The target is a carrier domain-containing protein from Actinomycetes, and the sequence used here may be a single domain of it. The binder, a nanobody, meets it at a mostly helical site that combines hydrophobic, polar and acidic side chains.

Target sequence: MEHTTPDADTADLYGRAVATIADSLAKAMQVDAVTITENSRLFDELGLDSTTVLGLLMTIEEELGMEFDTDDLEQHHFETVGSLAALVREQAGEQAGA

Starting nanobody: QVQLQESGGGLVQAGGSLRLSCAASGNSFSTINFGWYRQAPGKEREFVAAISTRGKRLYADSVKGRFTISRDNAKNTVYLQMNSLKPEDTAVYYCASLDVGYWGQGTQVTVSS

Folding the sequences together gives this model.
Amino acid sequence: MEHTTPDADTADLYGRAVATIADSLAKAMQVDAVTITENSRLFDELGLDSTTVLGLLMTIEEELGMEFDTDDLEQHHFETVGSLAALVREQAGEQAGA
Amino acid sequence: QVQLQESGGGLVQAGGSLRLSCAASGNSFSTINFGWYRQAPGKEREFVAAISTRGKRLYADSVKGRFTISRDNAKNTVYLQMNSLKPEDTAVYYCASLDVGYWGQGTQVTVSS
């Protein structure tokens, strides 16, 4: 079956972002990461506020080796885990060699 | 369980300086992102500064160039150096552990003109 390498999965940056976000939130909330999916709502379901979202952004930058463009951050990027992961893919993966 | 306790607040004249401290208890200090927030009377709590586990720092536009966040992992302490203080900086300042969502009880900073 397939073998995955870190560099070969640039096209899967979305999936890596989902996993990073889920792991960070699971630790913060003391829940199993499997209960957090790409459709989980950051504020309504997971109880984040604008304050704790900032810690999440810092963790994403450090774990995935990217920097957010702060001028382009908007409220809709934080609706779900998937919305934020899509933003990560867009800002970090522009040169994906897919 | 992380306990956070702020200190260093007080009354200061405009243009002055204060340094806030946030003592954290627990063994996971070096693995936690920290932030400072403030809440003025009648307003919502607002972001001031954050520092990552690796020392990256982020500031609200209203305090850039005047405030400096730092951390000392050996002392389990986060600092906020506040220079060139303005009356608009008057607020209760809270330390927060961003990863686990714990907050201190706050320390009052009052800047008189």

Every structure and outcome here is a computed prediction, not a measurement. Numbering runs sequentially along each chain, and residues belong to the binder unless marked as the target's.

At the start, framework residues Y37 and W103 rest on target T51, while F47 and CDR2 residues A50 and L58 gather around target L54. Each variant is made from the best design so far, the working design, and compared with it.

## Variant 1

Problem: N33 in CDR1 hydrogen-bonds to target T59. R54 in CDR2 lies against target E62 and bonds to its backbone. Do N33→V and R54→N reduce the binder's hold?

Solution: Yes, the predicted hold is reduced, and both swaps are dropped. No reliable pose emerges. Valine cannot replace asparagine's side-chain hydrogen bond, but either swap could be responsible.

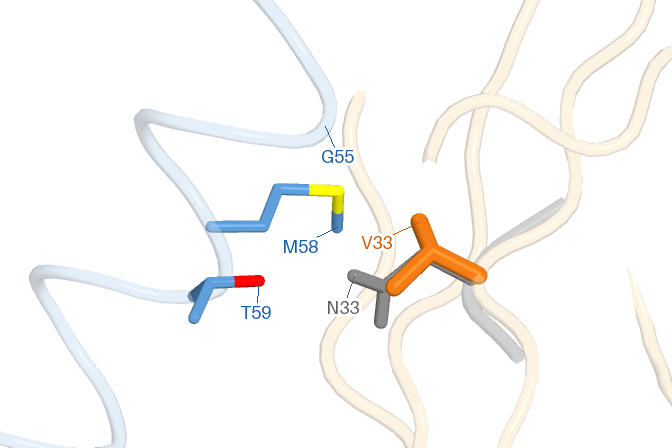
N33→V, overlaid on the earlier pose near target G55, M58 and T59, with the old side chain gray, the new one orange and target residues blue. Each close-up shows one of several predicted models, with close polar atoms joined by dashes; the text goes by what most predictions agree on, which may be fewer bonds.

## Variant 2

Problem: L98 in CDR3 sits against target T51 and G55. Say what L98→R does to the interaction.

Solution: It loosens the predicted interaction, so leucine stays. The binder cannot be placed with confidence, probably because a long, charged side chain fits poorly so close to the helix.

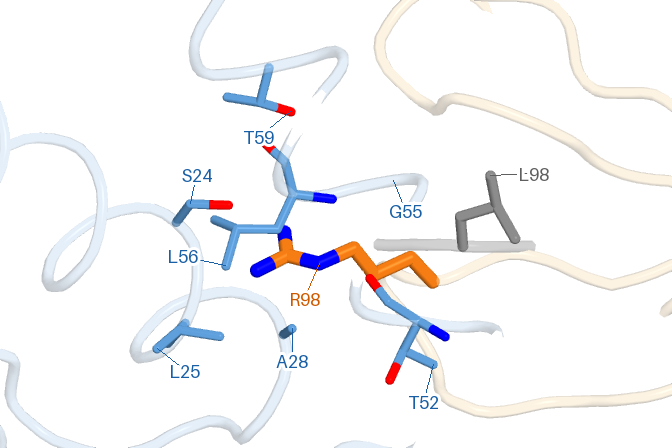
L98→R, overlaid on the earlier pose near target A28, T52, G55 and L56.

## Variant 3

Problem: K56 in CDR2 forms a salt bridge with target E61, and V100 in CDR3 grazes target A28. Would K56→I with V100→T be a step backward?

Solution: Yes, predicted binding worsens, and neither swap is kept. The pose is uncertain. Isoleucine cannot form the salt bridge, though this pair alone does not show which swap matters.

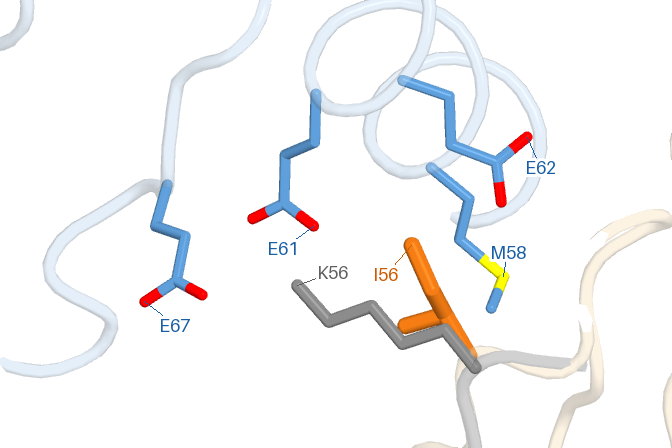
K56→I, overlaid on the earlier pose near target E61, E62 and E67.

## Variant 4

Problem: R54 leans on target E62 and bonds to its backbone. Does R54→N alone make a stronger binder or a weaker one?

Solution: Neither; it is predicted to bind about equally, and R54 stays. Asparagine still lies against target E62, and the backbones of N54 and T53 bond to that residue. Arginine thus seems dispensable, which points to N33→V as the trouble in variant 1.

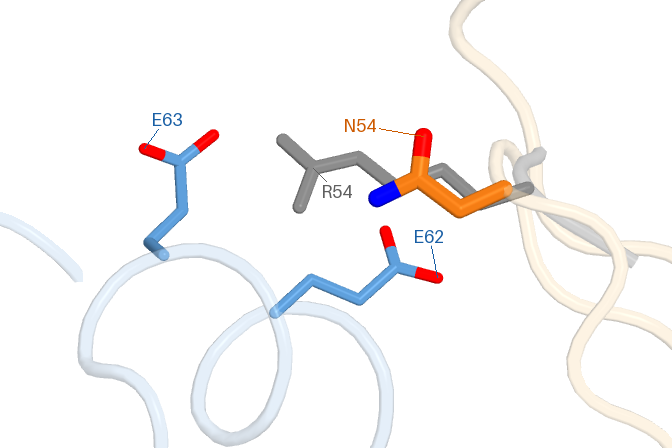
R54→N beside target E62 and E63.

## Variant 5

Problem: N33 offers a hydrogen bond to target T59. Does N33→H weaken the hold?

Solution: No, the predicted hold becomes far firmer, and H33 enters the working design. Histidine bonds to both the side chain and backbone of target T59 and presses against target G55 and M58. Nearby packing shifts too, with V100 settling onto target A28. The ring probably helps by covering more surface while still forming hydrogen bonds.

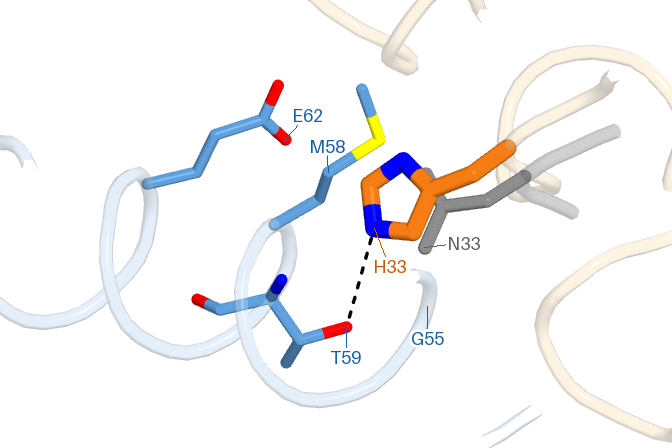
N33→H among target G55, M58, T59 and E62.

## Variant 6

Problem: H33 engages target G55, M58 and T59, while V100 rests on target A28. Say what H33→N with V100→T does to the interaction.

Solution: The pair loosens the modelled interaction and is discarded. Asparagine retains target M58 and a bond to target T59 but loses the ring's other contacts. T100 only brushes target T52. This variant amounts to the starting design plus V100→T and still has a defined pose, which casts suspicion on K56→I in variant 3.

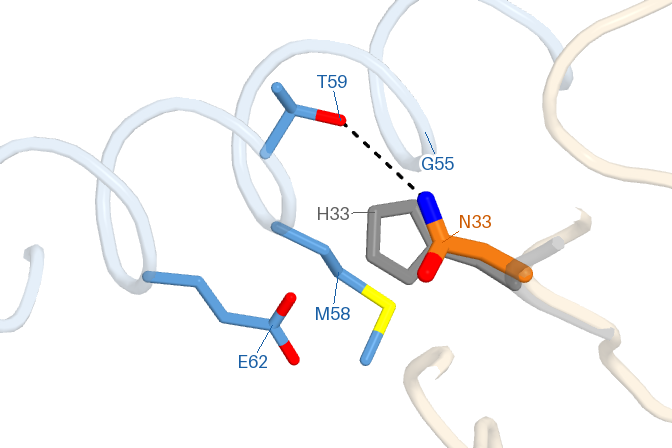
H33→N near target G55, M58 and T59.

## Variant 7

Problem: L98 now lies against target L54. Would L98→F set the binder back?

Solution: Yes, predicted binding worsens greatly, and L98 remains. No dependable pose is found. Both side chains are hydrophobic, so the likely difficulty is the size and rigidity of the ring.

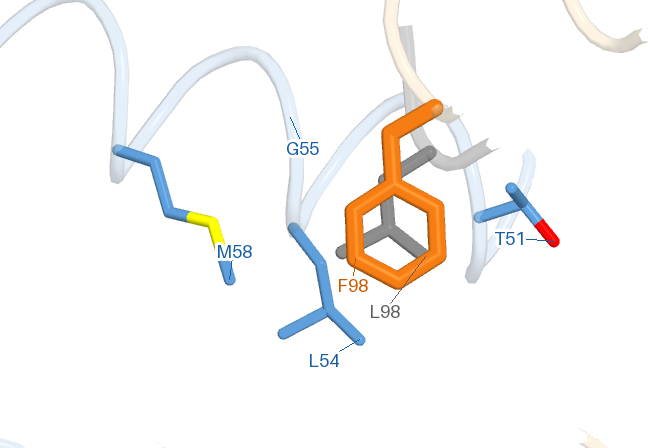
L98→F near target T51, L54, G55 and M58.

## Variant 8

Problem: D99 in CDR3 only skims target A28, T52 and T59. Is the D99→L variant a stronger binder or a weaker one?

Solution: A stronger binder, by prediction, and L99 is carried forward. Leucine nestles among target S24, A28, G55 and L56, while its backbone bonds to target T51 and T52. This largely nonpolar patch probably suits leucine better than a charge that is costly to bury.

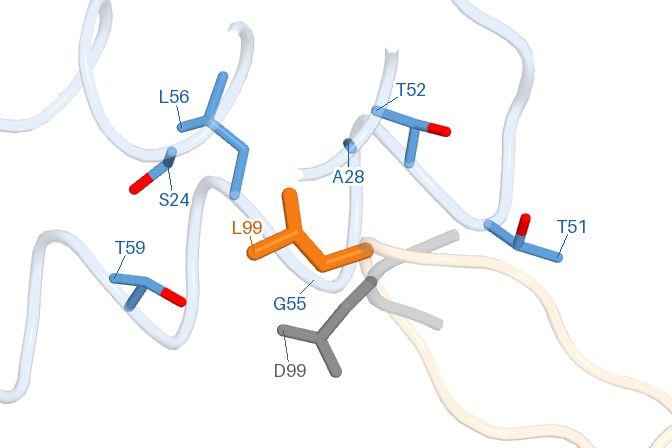
D99→L among target S24, A28, G55 and L56.

## Variant 9

Problem: T53 in CDR2 bonds to target E62 through its backbone and side chain. Does T53→S reduce the hold?

Solution: No, the computed hold is essentially unaffected, and T53 stays. The backbone bond disappears, but serine's hydroxyl still reaches target E62, which appears to suffice.

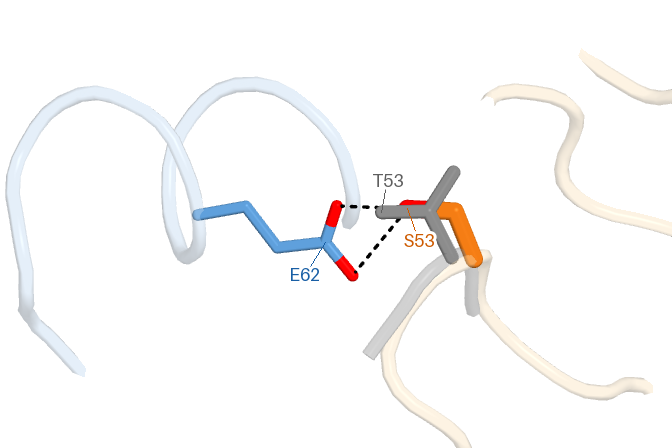
T53→S beside target E62.

## Variant 10

Problem: K56 pairs with target E61, and V100 now makes only glancing contact with target A28. Say what K56→R with V100→Q does to the interaction.

Solution: The pair tightens the predicted interaction, and both swaps join the working design. R56 keeps the salt bridge, and Q100 still just grazes target A28. Y37 gains a hydrogen bond to target T51, while L98 loses contact there and L99 loses its backbone bonds. These mixed changes do not explain the gain or single out either swap.

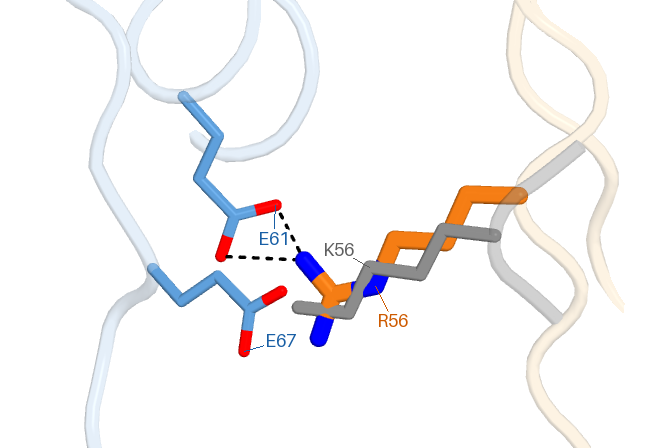
K56→R near target E61 and E67.

## Variant 11

Problem: R54 both rests on and hydrogen-bonds to target E62. Would R54→L be a step backward?

Solution: No, the prediction is more like standing still, so R54 remains. Leucine keeps the packing against target E62 without the hydrogen bonds, suggesting that those bonds add little.

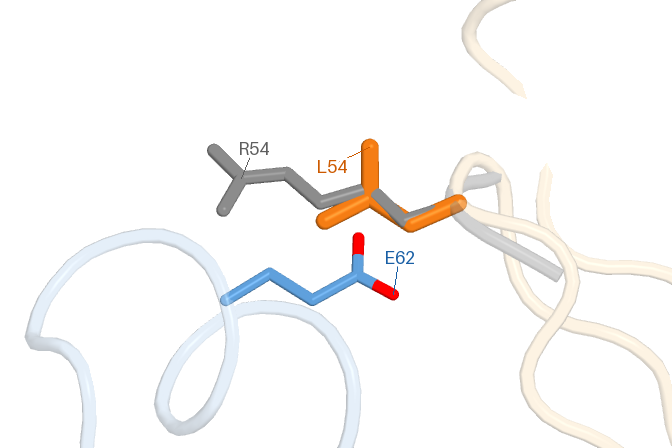
R54→L beside target E62.

## Variant 12

Problem: R54 contacts target E62, and L98 sits on target L54 and G55. Do R54→E and L98→Y give a stronger binder or a weaker one?

Solution: A far weaker one is predicted, and both swaps are dropped. There is no trustworthy pose. Glutamate may repel target E62, and tyrosine may crowd the helix, but their effects cannot be separated.

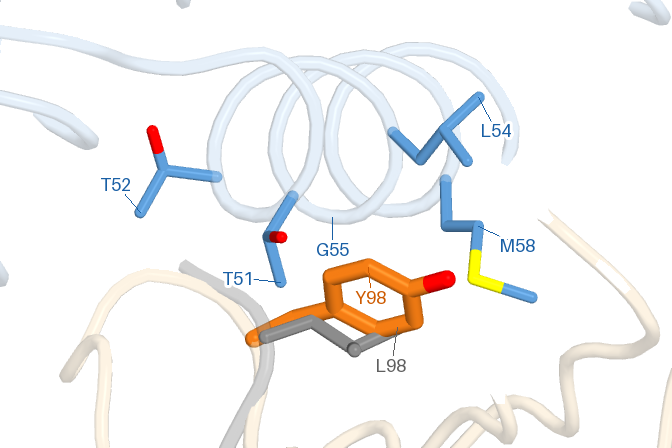
L98→Y near target T51, L54, G55 and M58.

## Variant 13

Problem: I51 in CDR2 hardly reaches target M58, while L98 covers target L54 and G55. Do I51→S and L98→S lessen the hold?

Solution: Yes, the predicted hold falls sharply, and neither is kept. S51 has no stable target contact, S98 merely skims target T51, T52 and G55, and R54 loses its bond to the backbone of target E62. Lost packing at 98 or poorer support for CDR2 could each contribute.

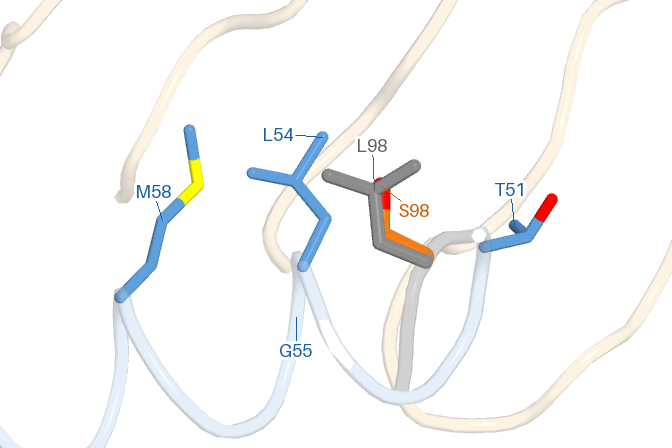
L98→S near target T51, L54 and G55.

## Variant 14

Problem: R56 forms a salt bridge with target E61, and G101 in CDR3 brushes target T52. Say what R56→V with G101→I does to the interaction.

Solution: The pair greatly loosens the modelled interaction and is set aside. No convincing pose remains. Valine removes the charge, while replacing glycine may restrict the loop's shape, and either could be costly.

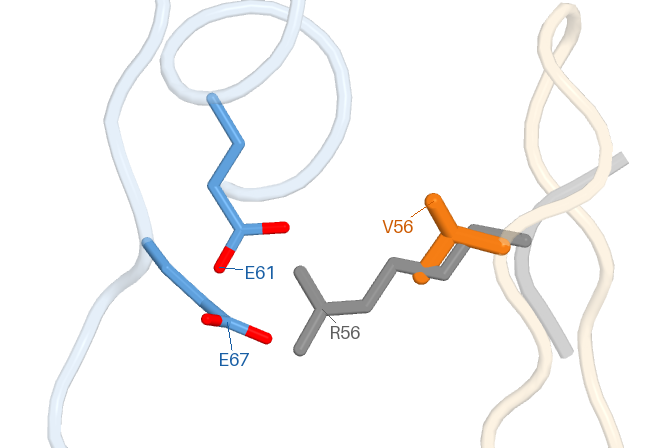
R56→V near target E61 and E67.

## Variant 15

Problem: S52 in CDR2 touches target M58 and bonds to target E62, which R54 also engages. Would S52→Y with R54→Q be a step backward?

Solution: No, it is a predicted step forward, and both swaps are adopted. Y52 lies across target M58 and E62 and bonds to target E61. Q54 keeps packing and a backbone bond with target E62, where H33 and T53 also gain contacts, although some contacts elsewhere are lost. Fuller coverage of this acidic edge may explain the gain, but neither swap is tested alone.

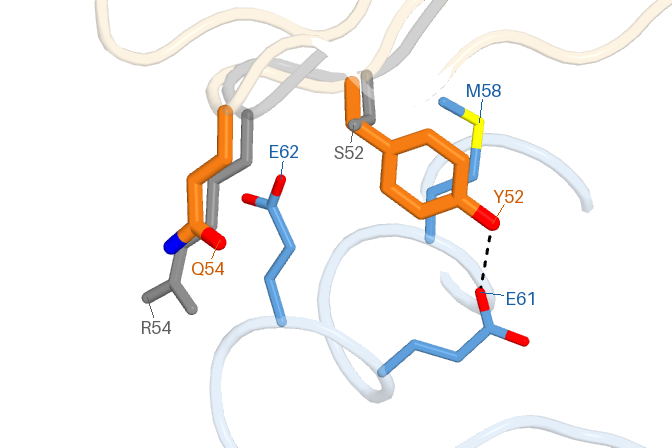
S52→Y and R54→Q beside target M58, E61 and E62.

## Variant 16

Problem: Y52 covers target M58 and E62 and bonds to target E61. L98 now meets target L54 and M58. Do Y52→F and L98→I make a stronger binder or a weaker one?

Solution: A much weaker one, by prediction, so the working design stands. F52 keeps the packing but loses the hydrogen bond, and I98 trades target M58 for target T51 and G55. The missing hydroxyl, the altered branching or both may be responsible.

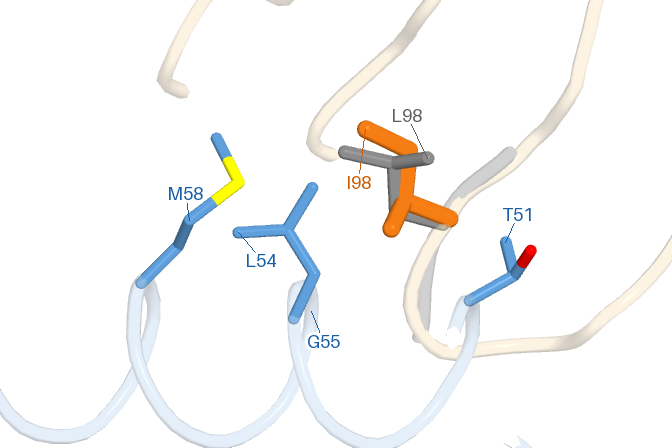
L98→I near target T51, L54, G55 and M58.

## Variant 17

Problem: L99 sits among target S24, A28, G55 and L56. Does L99→S reduce the hold?

Solution: Yes, the expected hold is reduced, and L99 stays. Serine only grazes the patch, while Y37 loses its packing against target T51 and Q100 against target A28. As with aspartate, a short polar side chain seems unable to fill this space.

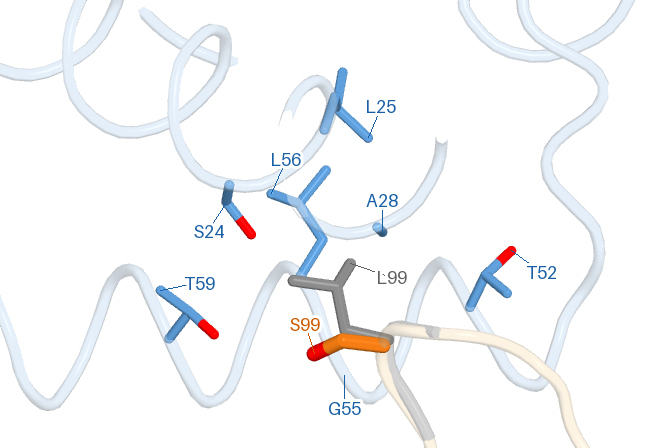
L99→S among target S24, A28, G55 and L56.

## What this target wants

The best design carries N33→H, S52→Y, R54→Q, K56→R, D99→L and V100→Q. It is predicted to bind far better than the start, with a confidently modelled interface.

Final nanobody: QVQLQESGGGLVQAGGSLRLSCAASGNSFSTIHFGWYRQAPGKEREFVAAIYTQGRRLYADSVKGRFTISRDNAKNTVYLQMNSLKPEDTAVYYCASLLQGYWGQGTQVTVSS

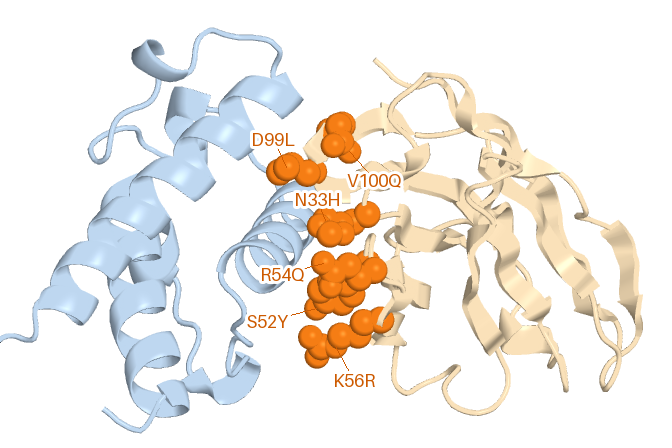
The final complex, with the target pale blue, the binder pale orange and side chains that differ from the start as orange spheres.

The predictions favor closely fitting hydrophobic side chains in CDR3: L98 against target L54 and M58, and L99 in the patch around target A28 and L56. In CDR1 they favor H33, which combines ring packing with hydrogen bonds to target T59. Framework residues Y37, F47 and W103 cover target T51 and L54, though no variant tests them.

Along the acidic edge, the predictions favor polar partners. Y52 bonds to target E61, a hydroxyl at 53 bonds to target E62, and R56 forms salt bridges with target E61 and E67. The evidence for Y52 and R56, as for Q100 against target A28, comes only from paired swaps. Position 54 is permissive, accepting arginine, asparagine or leucine about equally.

The predictions argue against arginine or an aromatic ring at 98, short polar residues at 99 and probably valine at 33. Paired swaps also caution against removing the positive charge at 56. Position 98 deserves particular care, since every variant that replaces its leucine is predicted to bind worse.